# Designing a minibinder against a NUDIX domain-containing protein

The target was a NUDIX domain-containing protein from Actinomycetes.

Target sequence: MSRVVPGHPATSAGLIRDTGGRVLVVRSRGDRWWHLPGGVVEQNETPAAACHREVSEELGLALAVGPLLVVAWKAARTIGRRARFAFVFDLGVHSAELFADHVMPQRRELGAWQWATPRDAVSLLHRHVAQRLCAALRSSQGAVYLEQT

Starting binder: GRLTPEEEERFAGKAYREVMKYKKQFEKRQRAKLKNILREAKSGEISPEEKQKRLKRLVFSVAFFIQNQINMLKQQGFSDEFIAKLISEAFK

The two are predicted to dock like this:
Amino acid sequence: MSRVVPGHPATSAGLIRDTGGRVLVVRSRGDRWWHLPGGVVEQNETPAAACHREVSEELGLALAVGPLLVVAWKAARTIGRRARFAFVFDLGVHSAELFADHVMPQRRELGAWQWATPRDAVSLLHRHVAQRLCAALRSSQGAVYLEQT
Amino acid sequence: GRLTPEEEERFAGKAYREVMKYKKQFEKRQRAKLKNILREAKSGEISPEEKQKRLKRLVFSVAFFIQNQINMLKQQGFSDEFIAKLISEAFK
Repeated sequence: MSRVVPGHPATSAGLIRDTGGRVLVVRSRGDRWWHLPGGVVEQNETPAAACHREVSEELGLALAVGPLLVVAWKAARTIGRRARFAFVFDLGVHSAELFADHVMPQRRELGAWQWATPRDAVSLLHRHVAQRLCAALRSSQGAVYLEQT
Repeated sequence: GRLTPEEEERFAGKAYREVMKYKKQFEKRQRAKLKNILREAKSGEISPEEKQKRLKRLVFSVAFFIQNQINMLKQQGFSDEFIAKLISEAFK
């Protein structure tokens, strides 16, 4: 008889900035909230690899994955959901014009993307994602660890 | 992780189809931009100098697109030799 070891799902997202300090946010068709580009870490996939894969799937771009900026433990809010880890990696600073010329969303679920100032991004994102974004923007040496309820 | 030669062969068809899908979308955008540039230049909406600037940007954009495809294939684990062959075939 094998025993199931408790596990936590993980998500991985990327902080993409333009030269003016705006951040890239995305929204799936039908979603209320905007998000940082990213998604679920798959089985046998590192969080960094998941970040790269999700960004290439969502935006059609192969961006270099830089340092980890945030790791957050996020509590389950509803019955039947599990607590999870959320990772945020730095995907660097890019020209907004060049980015727009080459964004090619491959998921029909992606409804929109935009550059947003950090202030606007905070109002567009669900509060837990906004907290992770703010921590990512303040990170200077090493990743910031958060616990979110 | 780097693909084995057997995995490269197994996934080659899918990789090529994905590159061609991106290429089709990119070419459609480039054709639309070129058409607009030529129309605006003919109507006088943009100067000859602005026309040349925009045409140069279209050319630069091709190099960026190709490098992006190379980078996506590298991240998927394809070898440099395979990528060179695939890109050469797709953009001949």

No experiment stands behind the structures or binding outcomes here; all are predictions.

## The second helix near target H52

The first trial made the binder edit Q75F, and predicted affinity rose above that of the starting design. Glutamine had rested against target H52, whereas phenylalanine reached target A49 as well. An aromatic ring plausibly suited this patch, formed by a histidine ring and an alanine methyl group. Elsewhere, binder F60, N68 and N71 gained contacts while K21 and Y22 lost some. This variant became the current lead.

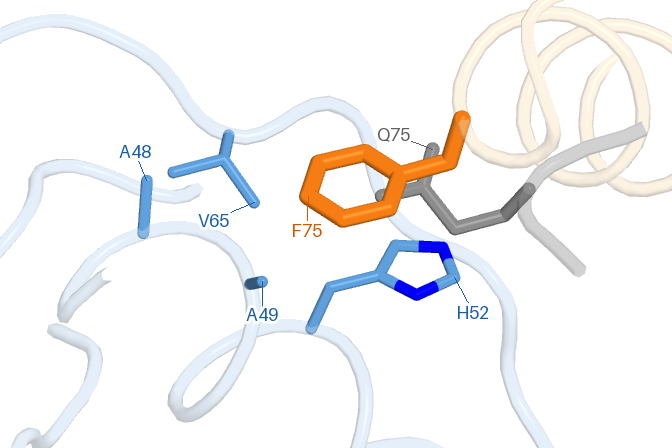
Q75F beside target A49 and H52, with the old side chain in gray, the new one in orange and target residues in blue. The close-ups each come from a single predicted structure, whose polar contacts are dashed; the discussion ignores those that don't recur across predictions.

F75H, placed in the current lead, shifted predicted binding unfavorably. Histidine formed a hydrogen bond to target H52 but lost touch with target A49, and the binder's pose moved. The site seemed to value a nonpolar ring more than a polar link, so F75 stayed.

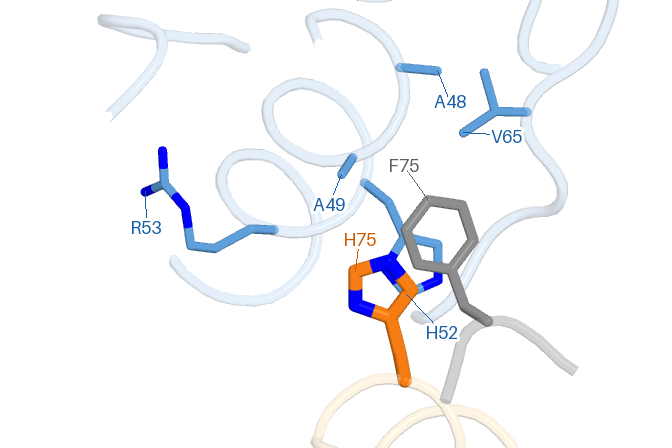
F75H with target A49, H52 and R53.

## The surface around target L98 and H102

N68L was classed as affinity-enhancing in the predictions. Asparagine, in the second helix, had touched target L61 and A62 and hydrogen-bonded to the latter's backbone. Leucine gave up that bond and lay against target A62 and H102. Nonpolar packing between them may have been worth more than the bond, and L68 joined the current lead.

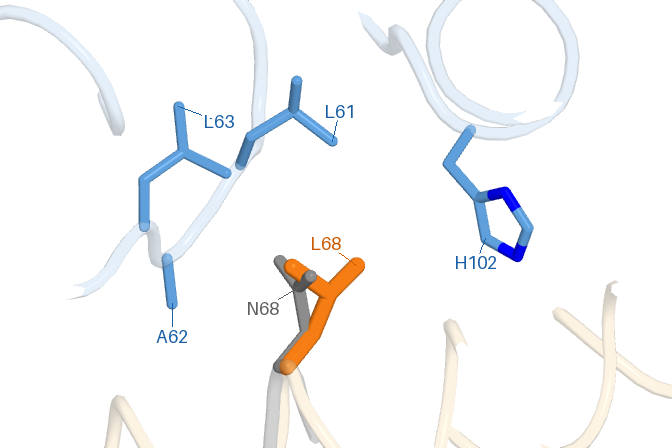
N68L among target L61, A62, L63 and H102.

The F64Y variant's predicted affinity sank below that of the current lead. One helical turn from binder L68, phenylalanine had leaned on target L98 and H102. Tyrosine kept those partners, reached target F99 and hydrogen-bonded to target H94. However, binder L68 and N71 lost their packing against target A62, which may have offset the gains. The edit was set aside.

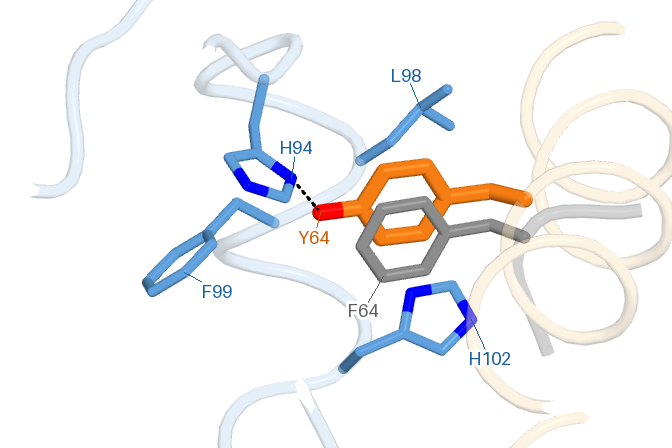
F64Y with target H94, L98, F99 and H102.

S61G moved modelled binding in the unfavorable direction and was not kept. This second-helix serine had hydrogen-bonded to target H102 through both backbone and side chain, and glycine retained only the backbone bond. In this sequence, the missing hydroxyl or glycine's tendency to loosen a helix could have been the cost.

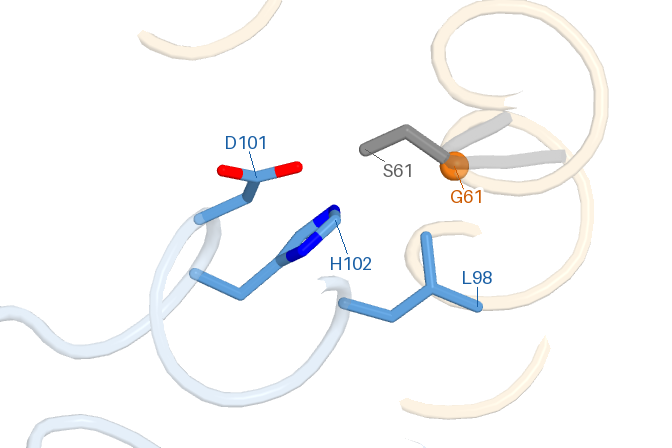
S61G beside target L98, D101 and H102.

F64T came out as strongly affinity-reducing in the predictions and was dropped. Phenylalanine had covered target L98 and H102, but with threonine the binder could not be placed reliably, leaving no new contacts to inspect. A small, polar, branched side chain probably could not fill the space of the ring.

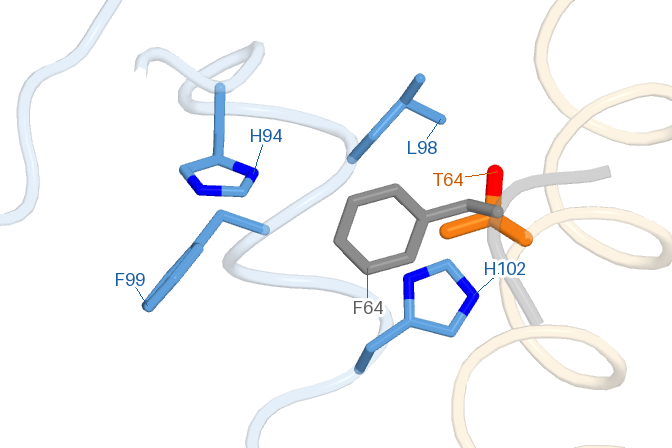
F64T with target H94, L98, F99 and H102.

## The first helix and target D101

With K33R, expected affinity fell below that of the current lead. Lysine had formed a salt bridge from the first helix to target D101. Arginine instead lay against that aspartate and hydrogen-bonded to its backbone, while binder L68 lost contact with target A62. Either loss may have mattered in this setting, and the current lead was unchanged. Conserving a charge did not conserve the interaction.

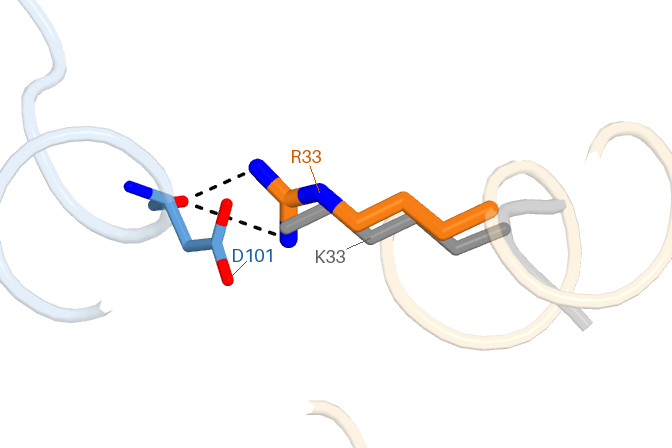
K33R next to target D101.

## The second helix from target H102 to H52

S61G+F64Y, introduced together, shifted predicted binding for the worse. Glycine only grazed target L98 and H102, without serine's hydrogen bonds to the histidine. Tyrosine again added target H94 and F99 to the ring's partners, and target A62 lost binder L68 while gaining M72. Neither edit appeared to compensate for the other, and the pair was not carried forward.

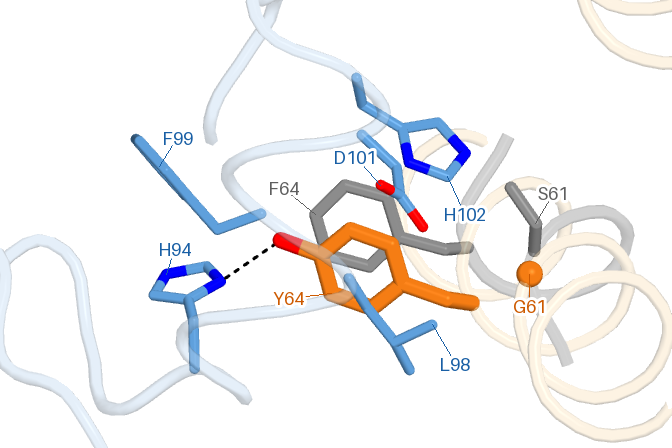
S61G+F64Y with target H94, L98, F99, D101 and H102.

F64Y+M72E was predicted to enhance affinity. Tyrosine made the same additions at target H94 and F99, and binder L68 again let go of target A62. Farther along the second helix, methionine had only brushed target A62, whereas glutamate hydrogen-bonded to target H52. Since F64Y alone had hurt the same lead, M72E appeared to make the difference, perhaps by giving an underused position a polar partner. It was never tested without the tyrosine, and both edits entered the current lead.

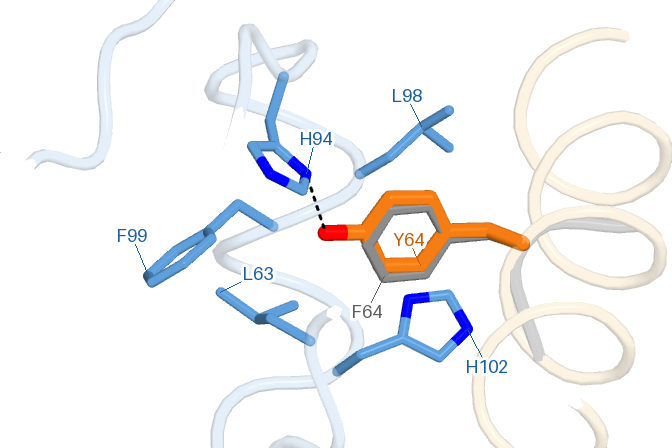
F64Y, from F64Y+M72E, with target L63, H94, L98, F99 and H102.

## Both helices around target E97 and D101

The R29K+R57M variant's predicted affinity stayed about level with the current lead. In the first helix, binder residue 29 exchanged a glancing touch on target M104 for a hydrogen bond to the backbone of target D101. In the second, residue 57 lost its salt bridge to that aspartate, stayed against target E97 and added target L98. Binder S61 also gained a hydrogen bond to target D101. Gains and losses may have cancelled, and neither edit was adopted.

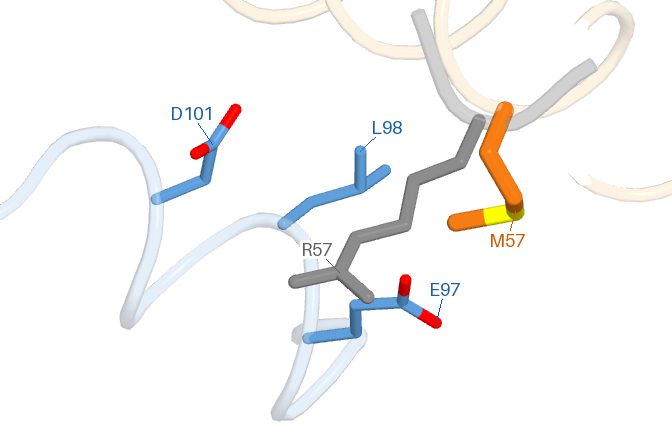
R57M, from R29K+R57M, beside target E97, L98 and D101.

K33R+S61G, placed in the current lead, shifted computed binding favorably, and both edits were carried forward. Arginine again replaced the salt bridge to target D101 with packing and a bond to its backbone. Glycine again kept only the backbone bond to target H102.

Those contacts did not explain the gain, since each edit had made them when it fared worse alone. The edits now had each other, and the binder also carried Y64 and E72. Either circumstance could have changed their value, so neither edit could be credited separately.

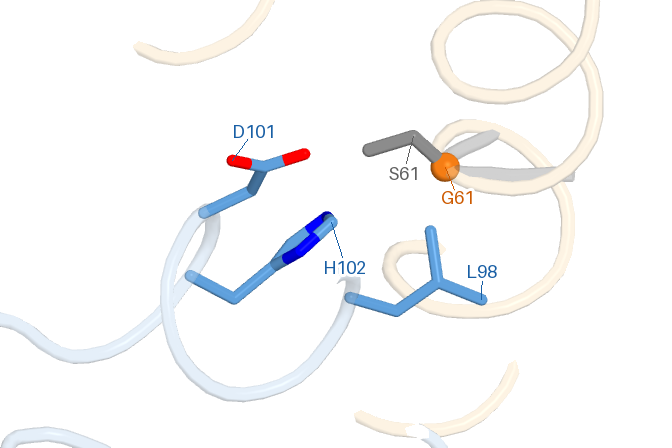
S61G, from K33R+S61G, with target L98, D101 and H102.

F26I was roughly affinity-neutral in the predictions. Phenylalanine in the first helix had touched target H102, and isoleucine touched target M104 too. Binder R29 also settled against that methionine and hydrogen-bonded to the backbones of target D101 and V103. The added contacts brought no clear benefit, suggesting that either hydrophobic side chain would serve. F26 stayed.

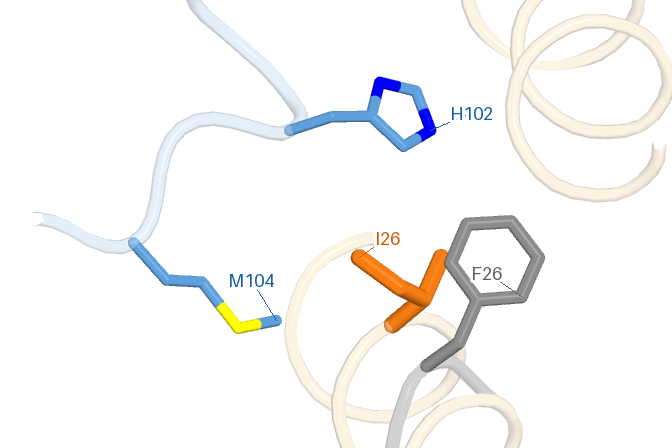
F26I next to target H102 and M104.

The G61E variant's predicted affinity dropped far below that of the current lead. Glutamate lost glycine's backbone bond to target H102 and pressed against target L98, D101 and H102, bringing its negative charge close to the aspartate's. Binder R33 gained a salt bridge to target D101, but R57 lost its own, and binder N71 lost contact with target L63. Charge repulsion and crowding were likely causes, and glycine was retained.

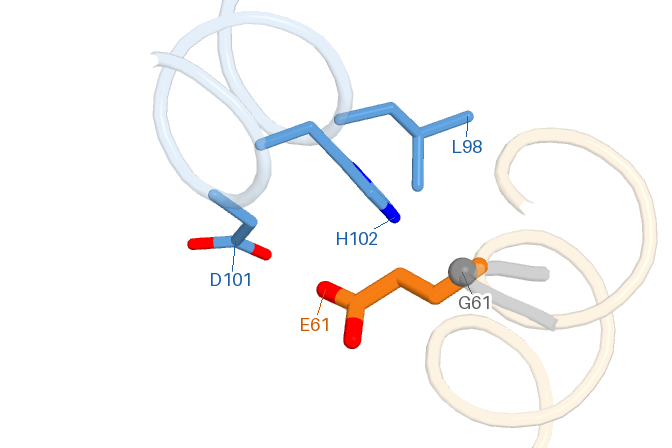
G61E among target L98, D101 and H102.

## Along the binding face, from target D101 to A49

R57K+N71L sharply weakened modelled binding and was discarded. Lysine preserved arginine's contact with target E97 and its salt bridge to target D101. Binder N71 had hydrogen-bonded to the backbone of target A62 and nestled along target A62, L63 and A64, while leucine merely skimmed the last of these. Binder F75 also lost target A49, although Y22 and R29 gained contacts. Losing asparagine's hold on the target loop seemed the likelier cause, but the edits were not tested separately.

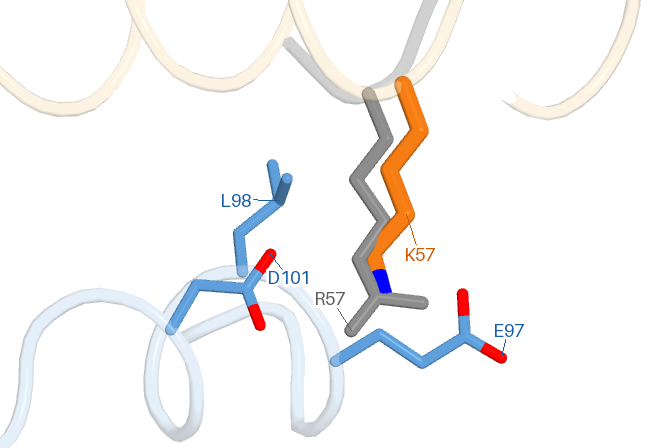
R57K, from R57K+N71L, with target E97, L98 and D101.

R29I+F65W registered as about neutral for predicted affinity. Isoleucine found no lasting partner where arginine had lightly touched target M104. In the second helix, tryptophan sat against target H102 as phenylalanine had, while binder F26 lost contact with that histidine. The larger ring seemed to be tolerated in this pairing, and the current lead stood.

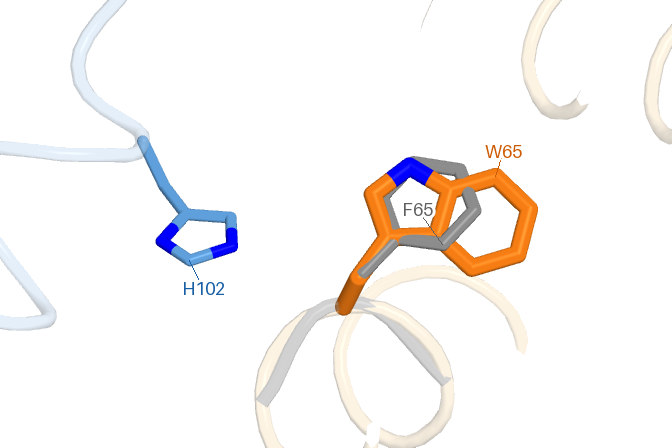
F65W, from R29I+F65W, beside target H102.

When F75H was tried on the current lead as it now stood, expected affinity fell. This time histidine kept phenylalanine's contacts with target A49 and H52, so lost partners could not explain the result. A preference for a less polar side chain would fit both histidine trials and the starting glutamine. F75 was kept.

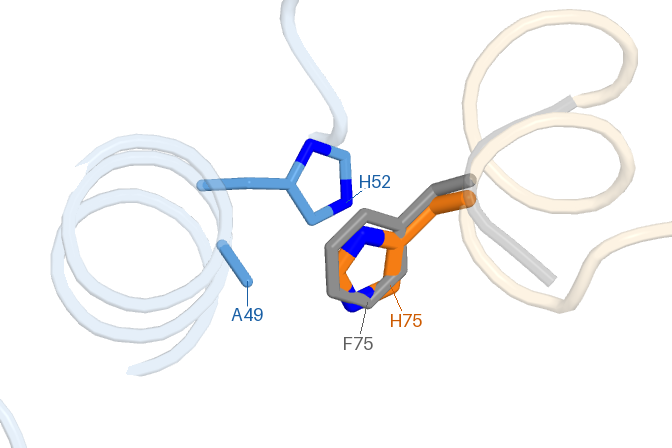
F75H with target A49 and H52.

## What this target wants from a binder

The best design overall carried K33R+S61G+F64Y+N68L+M72E+Q75F. Its predicted binding was far better than that of the start, and its interface was modelled with confidence.

Final binder: GRLTPEEEERFAGKAYREVMKYKKQFEKRQRARLKNILREAKSGEISPEEKQKRLKRLVFGVAYFIQLQINELKFQGFSDEFIAKLISEAFK

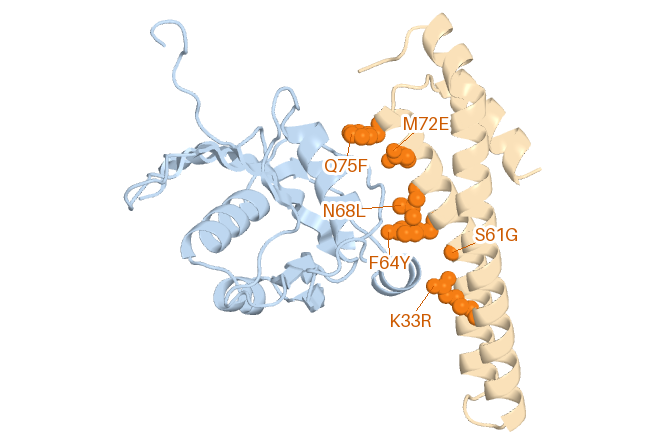
The whole final complex, with the target in pale blue, the binder in pale orange and side chains that differ from the start as orange spheres.

The predictions favored an interface carried mainly by the binder's second helix. They preferred phenylalanine at binder position 75 against target A49 and H52, leucine at 68 against target H102, and an aromatic ring at 64 over target L98 and H102. Binder F60 added packing on target L98, as F26 and F65 did on target H102.

Around this core, the favored polar contacts ran from binder N71 to the backbone of target A62, and from binder E72 to target H52. Tyrosine at binder position 64, bonded to target H94, came out ahead only alongside E72. Binder R33 and R57 met the acidic target D101, and position 61 suited a small, uncharged residue, with glycine favored only in the company of R33, Y64 and E72. Binder positions 26, 29, 57 and 65 tolerated some variation.

The predictions argued against histidine at binder position 75, threonine in place of the ring at 64, glutamate at 61 beside target D101, and probably leucine in place of N71. They also favored judging edits in combination, because the same substitution could hurt in one sequence and belong to an improvement in another.